Which part of this target does the binder cover? Mostly neighboring faces of two helices, along with the loops that follow them. The surface is largely nonpolar, built from leucine, valine, alanine and proline, with a few polar side chains among them and some backbone left open to hydrogen bonding. The target is a helix-turn-helix domain-containing protein from Actinomycetes, a fold best known for binding DNA. The binder is a 63-residue minibinder made of three helices.

Target sequence: MTSRQRPSAARPLSLAPSQAAPPALPQRYLSPEDVAALFGVPLETVYQWRRKRTGPPGFRVGRHLRYDPNAVAQWVADQTGEAA

Starting design: SYEERMRREYEEGGSPPDRRLFRRLWRRLEELRARGRPEYSAEYQVLELILERMYEKARRRLQ

Predicted structure:
Amino acid sequence: MTSRQRPSAARPLSLAPSQAAPPALPQRYLSPEDVAALFGVPLETVYQWRRKRTGPPGFRVGRHLRYDPNAVAQWVADQTGEAA
Amino acid sequence: SYEERMRREYEEGGSPPDRRLFRRLWRRLEELRARGRPEYSAEYQVLELILERMYEKARRRLQ
Repeated sequence: MTSRQRPSAARPLSLAPSQAAPPALPQRYLSPEDVAALFGVPLETVYQWRRKRTGPPGFRVGRHLRYDPNAVAQWVADQTGEAA
Repeated sequence: SYEERMRREYEEGGSPPDRRLFRRLWRRLEELRARGRPEYSAEYQVLELILERMYEKARRRLQ
């Protein structure tokens, strides 16, 4: 008879490219302002996270605080899935 | 649609704090889409990455 529906891997059609292409955009690292906007928190909260080591991992280049998008994304995913 | 399925599945499978975070990030993604040309924004690209990884992790648990 006919082959039945196959549940295909849920791949976002509009959210991600077909493969893990690295970000090649002008801004490779996020600023603290970008992180604040990303999570919808005041900038002061991002600095508080840095002080308390409770937010996404960041690093310094000189006096500038920067965030690797992959590290931020991994950190977020690591916080999830631990059912409350 | 695929996006609707992703959002629904996360709403059913995520803990309350995870669902809240996912919704906030998704709303931010939609805000950036409304501004046009979101694909050039590093913020947009990282949001897609975050949402994808959150969903992939949740799917493994839900399956």

How does the starting design sit on that surface? Its third helix does most of the work. Binder residues Val46, Leu47 and Ile50 lie against target Leu38, Ile50 also reaches target Ala73 and Val76, and binder Lys57 hydrogen-bonds to the backbone of target Ala77 and Thr80. From helix 2, binder Asp18 meets target Thr80 and Gly81. Structures and outcomes alike are computed, not measured, so whether any of these designs really binds is unknown.

What happens if Gly14, in the loop before helix 2, and Pro17, early in helix 2, change together as Gly14Ala+Pro17Arg? The mutant is predicted to bind better than the starting design, and it becomes the parent. Neither original residue keeps a contact with the target, and Ala14 makes none either. Arg17, however, hydrogen-bonds to the backbone of target Gln79. That new bond may help, since proline's side chain cannot form one, but the pose also shifts and binder Tyr2 lets go of target Arg11 and Pro12. The pair's shares cannot be separated.

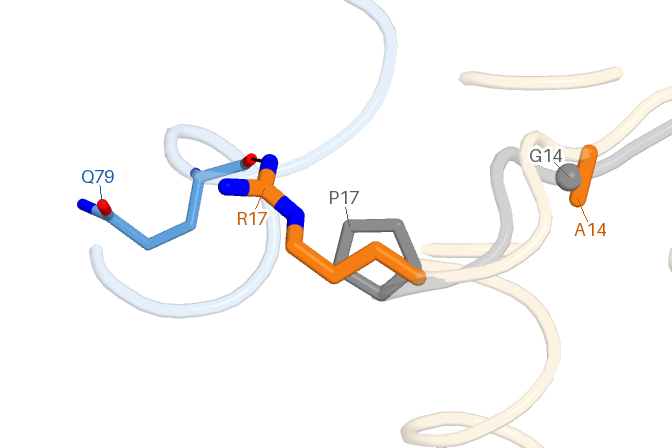
Close-up of Gly14Ala+Pro17Arg near target Gln79, with the old side chains in gray, the new ones in orange and the target's residue in blue. Here and below, any dashes link polar atoms that lie close in one sampled model; some don't hold up in repeat predictions, and the text doesn't count them.

What does Asp18Ser+Glu52Val do, one substitution in helix 2 and the other in helix 3? Predicted affinity is much lower, and the parent stays. In the parent, Asp18 rests on target Thr80 and hydrogen-bonds to the backbone of Gly81, while Glu52 has no lasting contact. The mutant's complex is not modelled with confidence, so its contacts cannot be read. Serine is shorter and uncharged, which may weaken the hold on Gly81, but the blame could equally lie with Val52.

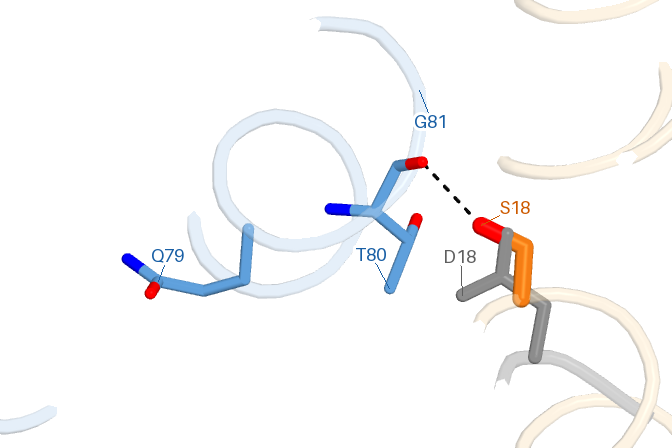
Close-up of Asp18Ser beside target Gln79, Thr80 and Gly81.

Suppose helix 2 takes Arg17Leu+Leu21Val: does the parent's interface hold? The calculation strongly disfavors this mutant, and the parent is kept. Arg17 supplies the hydrogen bond to the backbone of target Gln79, and Leu21 only grazes target Val76. Leucine's side chain cannot hydrogen-bond, a likely part of the loss, though again no trustworthy pose shows what replaces it, and Val21 changes at the same time.

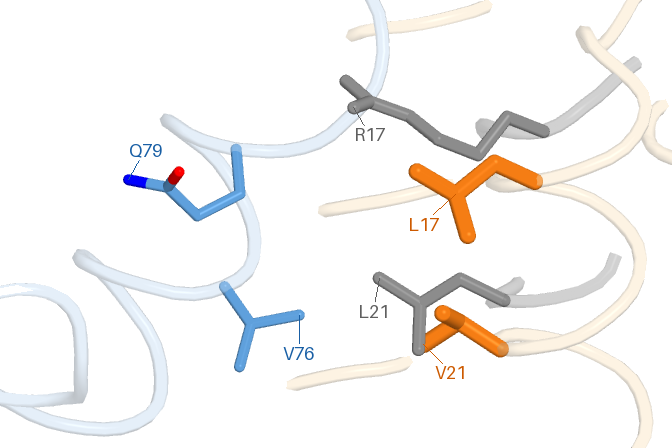
Close-up of Arg17Leu+Leu21Val, with target Val76 and Gln79.

And if two neighbors at the start of helix 3 change, as Ala42Leu+Glu43His? This mutant is predicted to bind better and becomes the new parent. Ala42 merely brushes target Leu30, whereas Leu42 lies against both Gln27 and Leu30. Glu43 sits on target Ala37 and Leu38; His43 keeps Leu38 and adds a hydrogen bond to Asp34. A plausible reason is that histidine suits acidic Asp34 better than a like-charged glutamate does. The shifted pose also brings binder Arg28 to the backbone of target Ala37, yet it gives up Arg17's bond to Gln79.

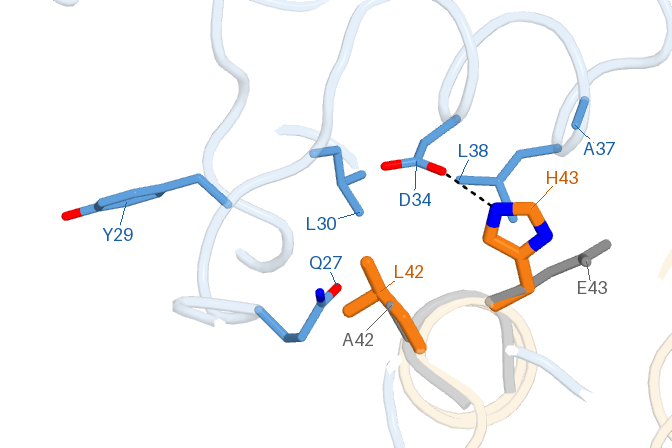
Close-up of Ala42Leu+Glu43His, with target Gln27, Tyr29, Leu30, Asp34, Ala37 and Leu38.

Can the middle of helix 3 manage with a slightly smaller side chain, Leu49Val? This mutant is predicted to bind worse, so the parent remains. Leu49 touches target Pro69, Asn70 and Ala73; in a shifted pose, Val49 leaves all three and meets target Leu25 instead. Valine is nonpolar too, so the likelier problem is its smaller size. Here a single substitution carries the whole result.

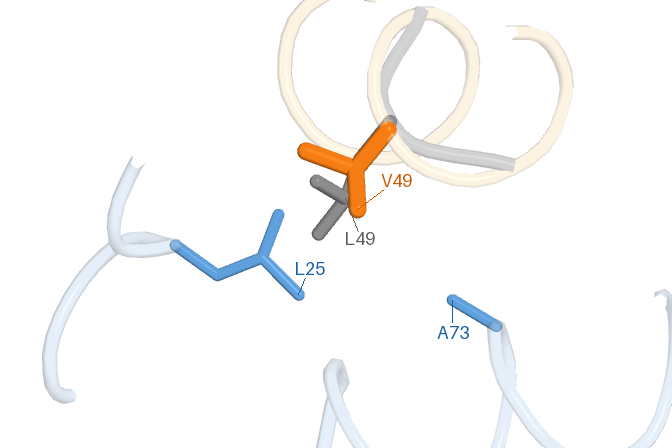
Close-up of Leu49Val near target Leu25 and Ala73.

What if the charges change at two places, Arg35Glu at the end of helix 2 and Lys57Ile in helix 3? Predicted affinity is lower, and the parent is retained. Residue 35 has no lasting contact before or after. Lys57 hydrogen-bonds to the backbone of target Ala77, Asp78 and Thr80, while Ile57 only skims Ala77 and Thr80. Isoleucine's side chain cannot replace those bonds, which probably matters, but Arg28's bond to Ala37 disappears as well, and Glu35 cannot be cleared.

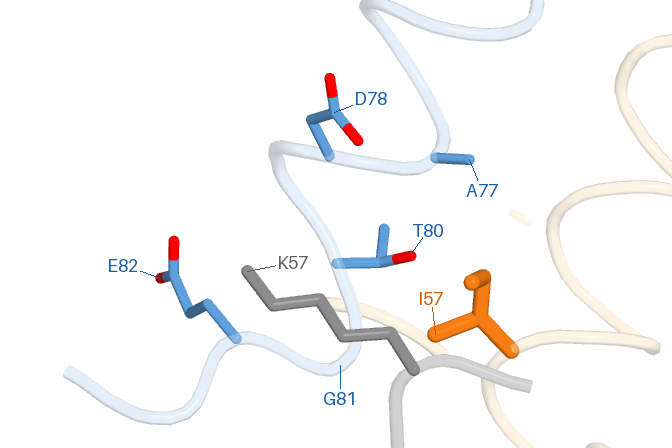
Close-up of Lys57Ile, with target Ala77, Asp78, Thr80, Gly81 and Glu82.

How does helix 3 fare with two small polar residues, Leu49Ser+Lys57Thr? The mutant is predicted to bind much worse, and the parent stands. Ser49 keeps only a faint touch on target Ala73, and Thr57 loses every backbone hydrogen bond that Lys57 makes. Small side chains probably cover too little of this surface, though the pair does not show which loss costs more.

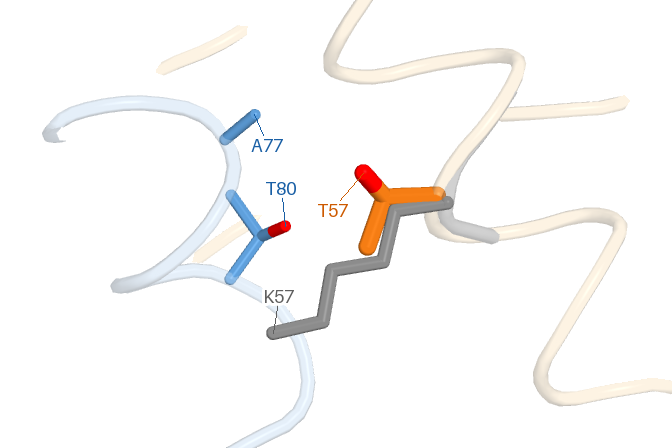
Close-up of Lys57Thr near target Ala77 and Thr80.

Does a helix 3 residue with no lasting target contact matter at all, as in Tyr44Val? The calculation favors the mutant, which becomes the parent. Val44 makes no lasting contact either. The pose shifts, so that binder Leu25 now meets target Phe39 and binder Arg28 meets Gly40, while Arg53 leaves Ala73. The contacts show what accompanies the gain but do not explain how residue 44 produces it.

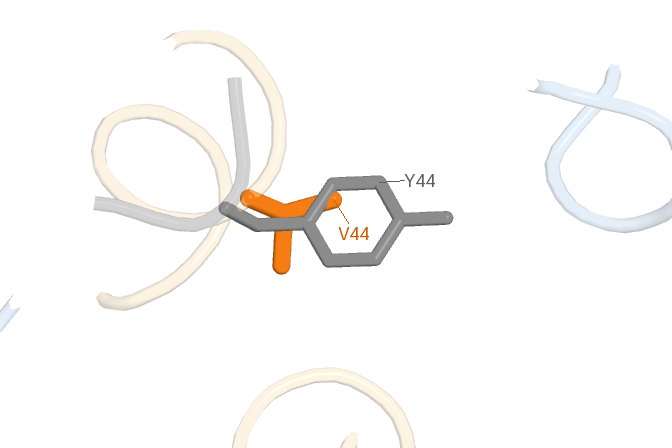
Close-up of Tyr44Val, with no target residue near enough to be drawn.

Would the same be true of another such position at the start of helix 3, with Tyr40Asp? Predicted affinity is higher again, and the mutant is carried forward as the parent. Neither Tyr40 nor Asp40 keeps a contact with the target. The pose moves, but nothing in the listed contacts accounts for the improvement.

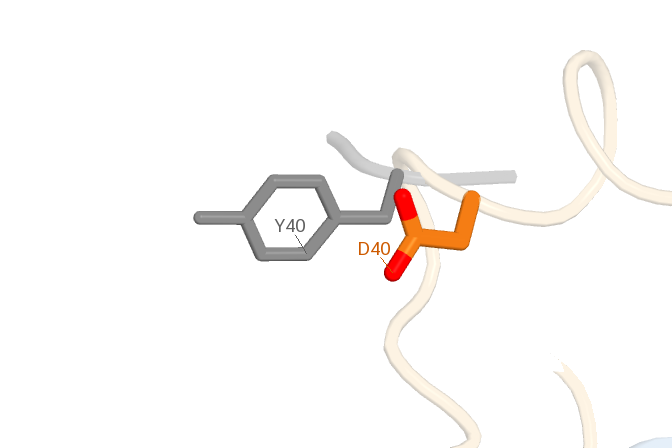
Close-up of Tyr40Asp, with no target residue near enough to be drawn.

Does a larger aromatic side chain improve the center of helix 3, as Leu47Trp? This mutant is predicted to bind much worse, and the parent is kept. Both Leu47 and Trp47 rest on target Leu38, so that contact survives. What goes is around it: binder Leu25 leaves Phe39, and Arg28 loses both Ala37 and Gly40. Met54 gains Ala77 and Thr80 without making up the difference. Tryptophan's bulk may be what upsets the fit.

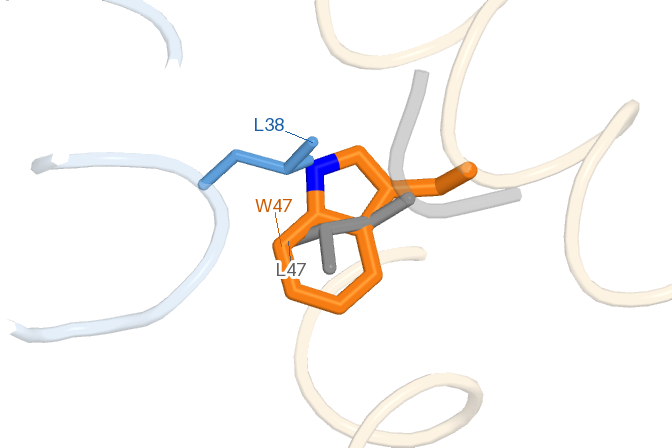
Close-up of Leu47Trp against target Leu38.

Is there room for the same bulk two residues along, in Arg33Leu+Leu49Trp? The calculation strongly disfavors the mutant, leaving the parent in place. Residue 33, in helix 2, makes no lasting contact in either form. Leu49 sits on target Asn70 and Ala73; Trp49 turns to target Ala24 and Leu25 and hydrogen-bonds to Asn70. Meanwhile Val46 loses Pro69 and Arg53 loses its bond to Asn70. Tryptophan's size is again a reasonable suspect, though Leu33 comes with it.

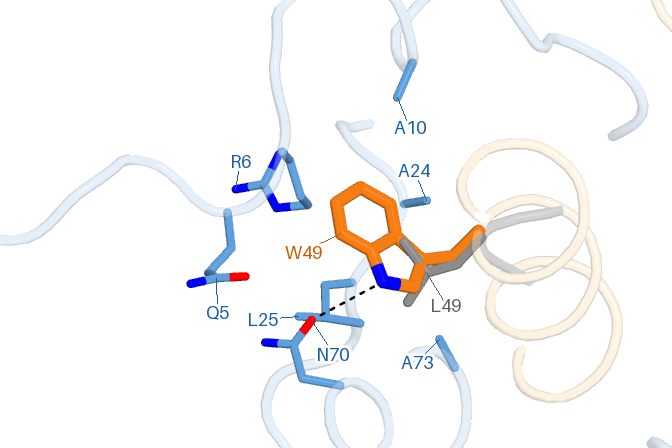
Close-up of Leu49Trp, with target Gln5, Arg6, Ala10, Ala24, Leu25, Asn70 and Ala73.

What follows when helix 2 gives up a charge and helix 3 a flexible side chain, in Arg28Tyr+Met54Ile? Predicted affinity is lower, so the parent is unchanged. Arg28 hydrogen-bonds to the backbone of target Ala37 and rests on Phe39 and Gly40; Tyr28 has only Leu38. Ile54 actually keeps Val76 and adds Ala77 and Thr80. The lost Arg28 contacts are therefore the likelier cause, although the pose shifts and both substitutions are present.

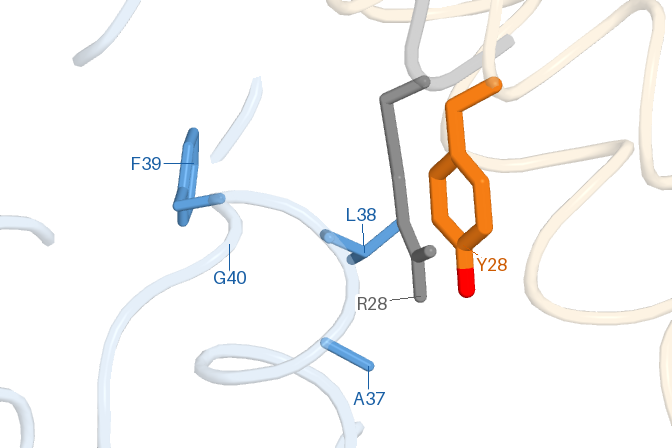
Close-up of Arg28Tyr, with target Ala37, Leu38, Phe39 and Gly40.

How much nonpolar contact does the start of helix 3 need, if it becomes Leu42Ala+His43Gln? The mutant is predicted to bind much worse, and the parent holds its place. Ala42 loses target Leu30. Gln43 still hydrogen-bonds to Asp34 but no longer covers Ala37 or Leu38. The polar link alone seems not to be enough, probably because so much nonpolar surface is uncovered.

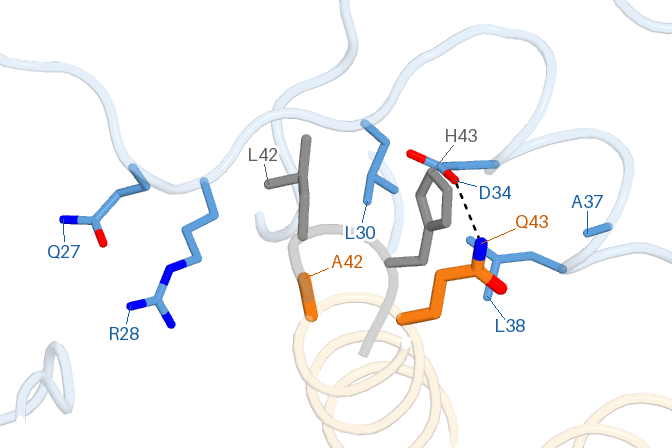
Close-up of Leu42Ala+His43Gln, with target Gln27, Arg28, Leu30, Asp34, Ala37 and Leu38.

Can a full positive charge serve at residue 43, alongside a serine at 18, in Asp18Ser+His43Arg? Predicted affinity is about the same, and the parent stays. Arg43 forms a salt bridge with target Asp34 and keeps Ala37 but loses Leu38. Ser18 keeps Thr80 and loses the bond to Gly81, while binder Arg24 gains one to the backbone of Phe39. Gains and losses may roughly cancel. Ser18 is evidently tolerated in this setting, so it need not be what spoiled the earlier pair with Val52.

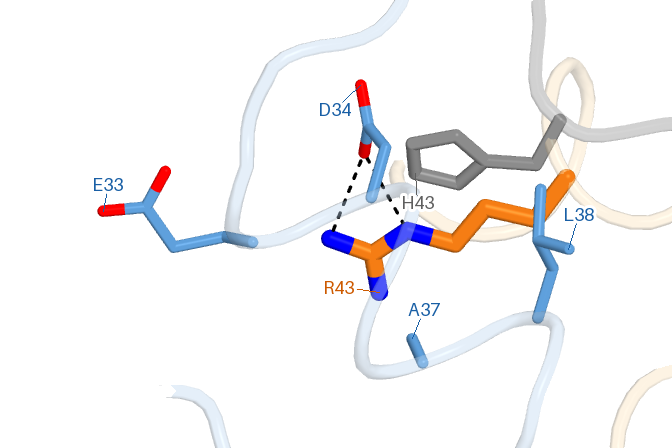
Close-up of His43Arg, with target Glu33, Asp34, Ala37 and Leu38.

What do the edges of the interface contribute, judging by Tyr2Trp+Glu48Gln? The calculation sees no real difference, and the parent is not replaced. Tyr2, in helix 1, only grazes target Arg6, and Glu48 only grazes Arg6 and Pro7; both replacements lose even that. Arg17 recovers its bond to the backbone of Gln79. Such light contacts probably have little to lose.

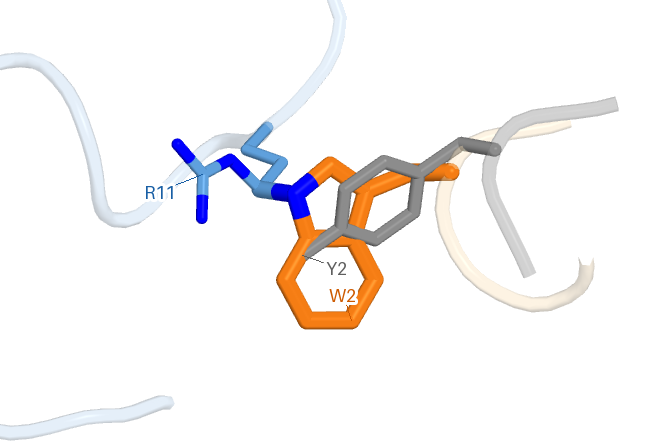
Close-up of Tyr2Trp near target Arg11.

Do two aromatic residues, Leu32Phe+Arg53Tyr, find better footing? The mutant is predicted to bind about as well as the parent, which remains. Phe32 settles on target Ala37, where Leu32 barely reaches. Tyr53 keeps the bond to Asn70, gives up the one to Gln74, and rests on Ala73 and Gln74 instead. Ile50 loses Phe39, so the exchange may simply balance.

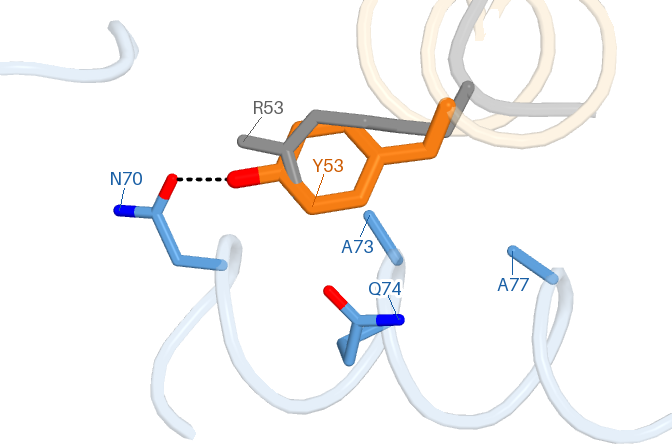
Close-up of Arg53Tyr, with target Asn70, Ala73, Gln74 and Ala77.

Which design, then, stands best overall? It is the parent carrying Gly14Ala, Pro17Arg, Tyr40Asp, Ala42Leu, Glu43His and Tyr44Val, and it is predicted to bind far better than the starting design.

Best design: SYEERMRREYEEGASPRDRRLFRRLWRRLEELRARGRPEDSLHVQVLELILERMYEKARRRLQ

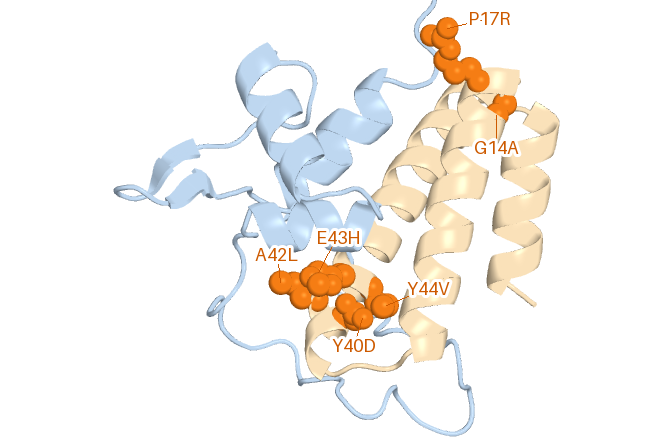
The whole complex, target in pale blue and binder in pale orange, with the side chains that differ from the starting design as orange spheres.

What does this target want from a binder? The predictions favor a third helix with a nonpolar face, where Leu42, Val46, Leu47, Leu49 and Ile50 cover target Leu30, Leu38, Phe39, Ala73 and Val76. Size matters there: valine at 49 and tryptophan at 47 each lower the prediction on their own, and serine or tryptophan at 49 does poorly in company. Beside target Asp34, residue 43 does well as histidine, and arginine appears tolerable; glutamine fails only together with Ala42, so its own part is unclear.

Around that core, long basic side chains suit the exposed backbone. Lys57 reaches Ala77 and Thr80, and Arg28 reaches Ala37; replacing either coincides with a worse prediction, always with a second substitution present. Arg17 is less certain, since its bond to Gln79 comes and goes between poses. Asp18 can apparently give way to serine, and Arg53 to tyrosine, at little cost in the pairs tried. Residues 40 and 44 are a reminder that positions without target contacts can still shift the prediction, for reasons the contacts do not reveal. The things to avoid are shrinking or overfilling the center of helix 3, and trading its backbone-bonding lysine for a side chain that cannot reach.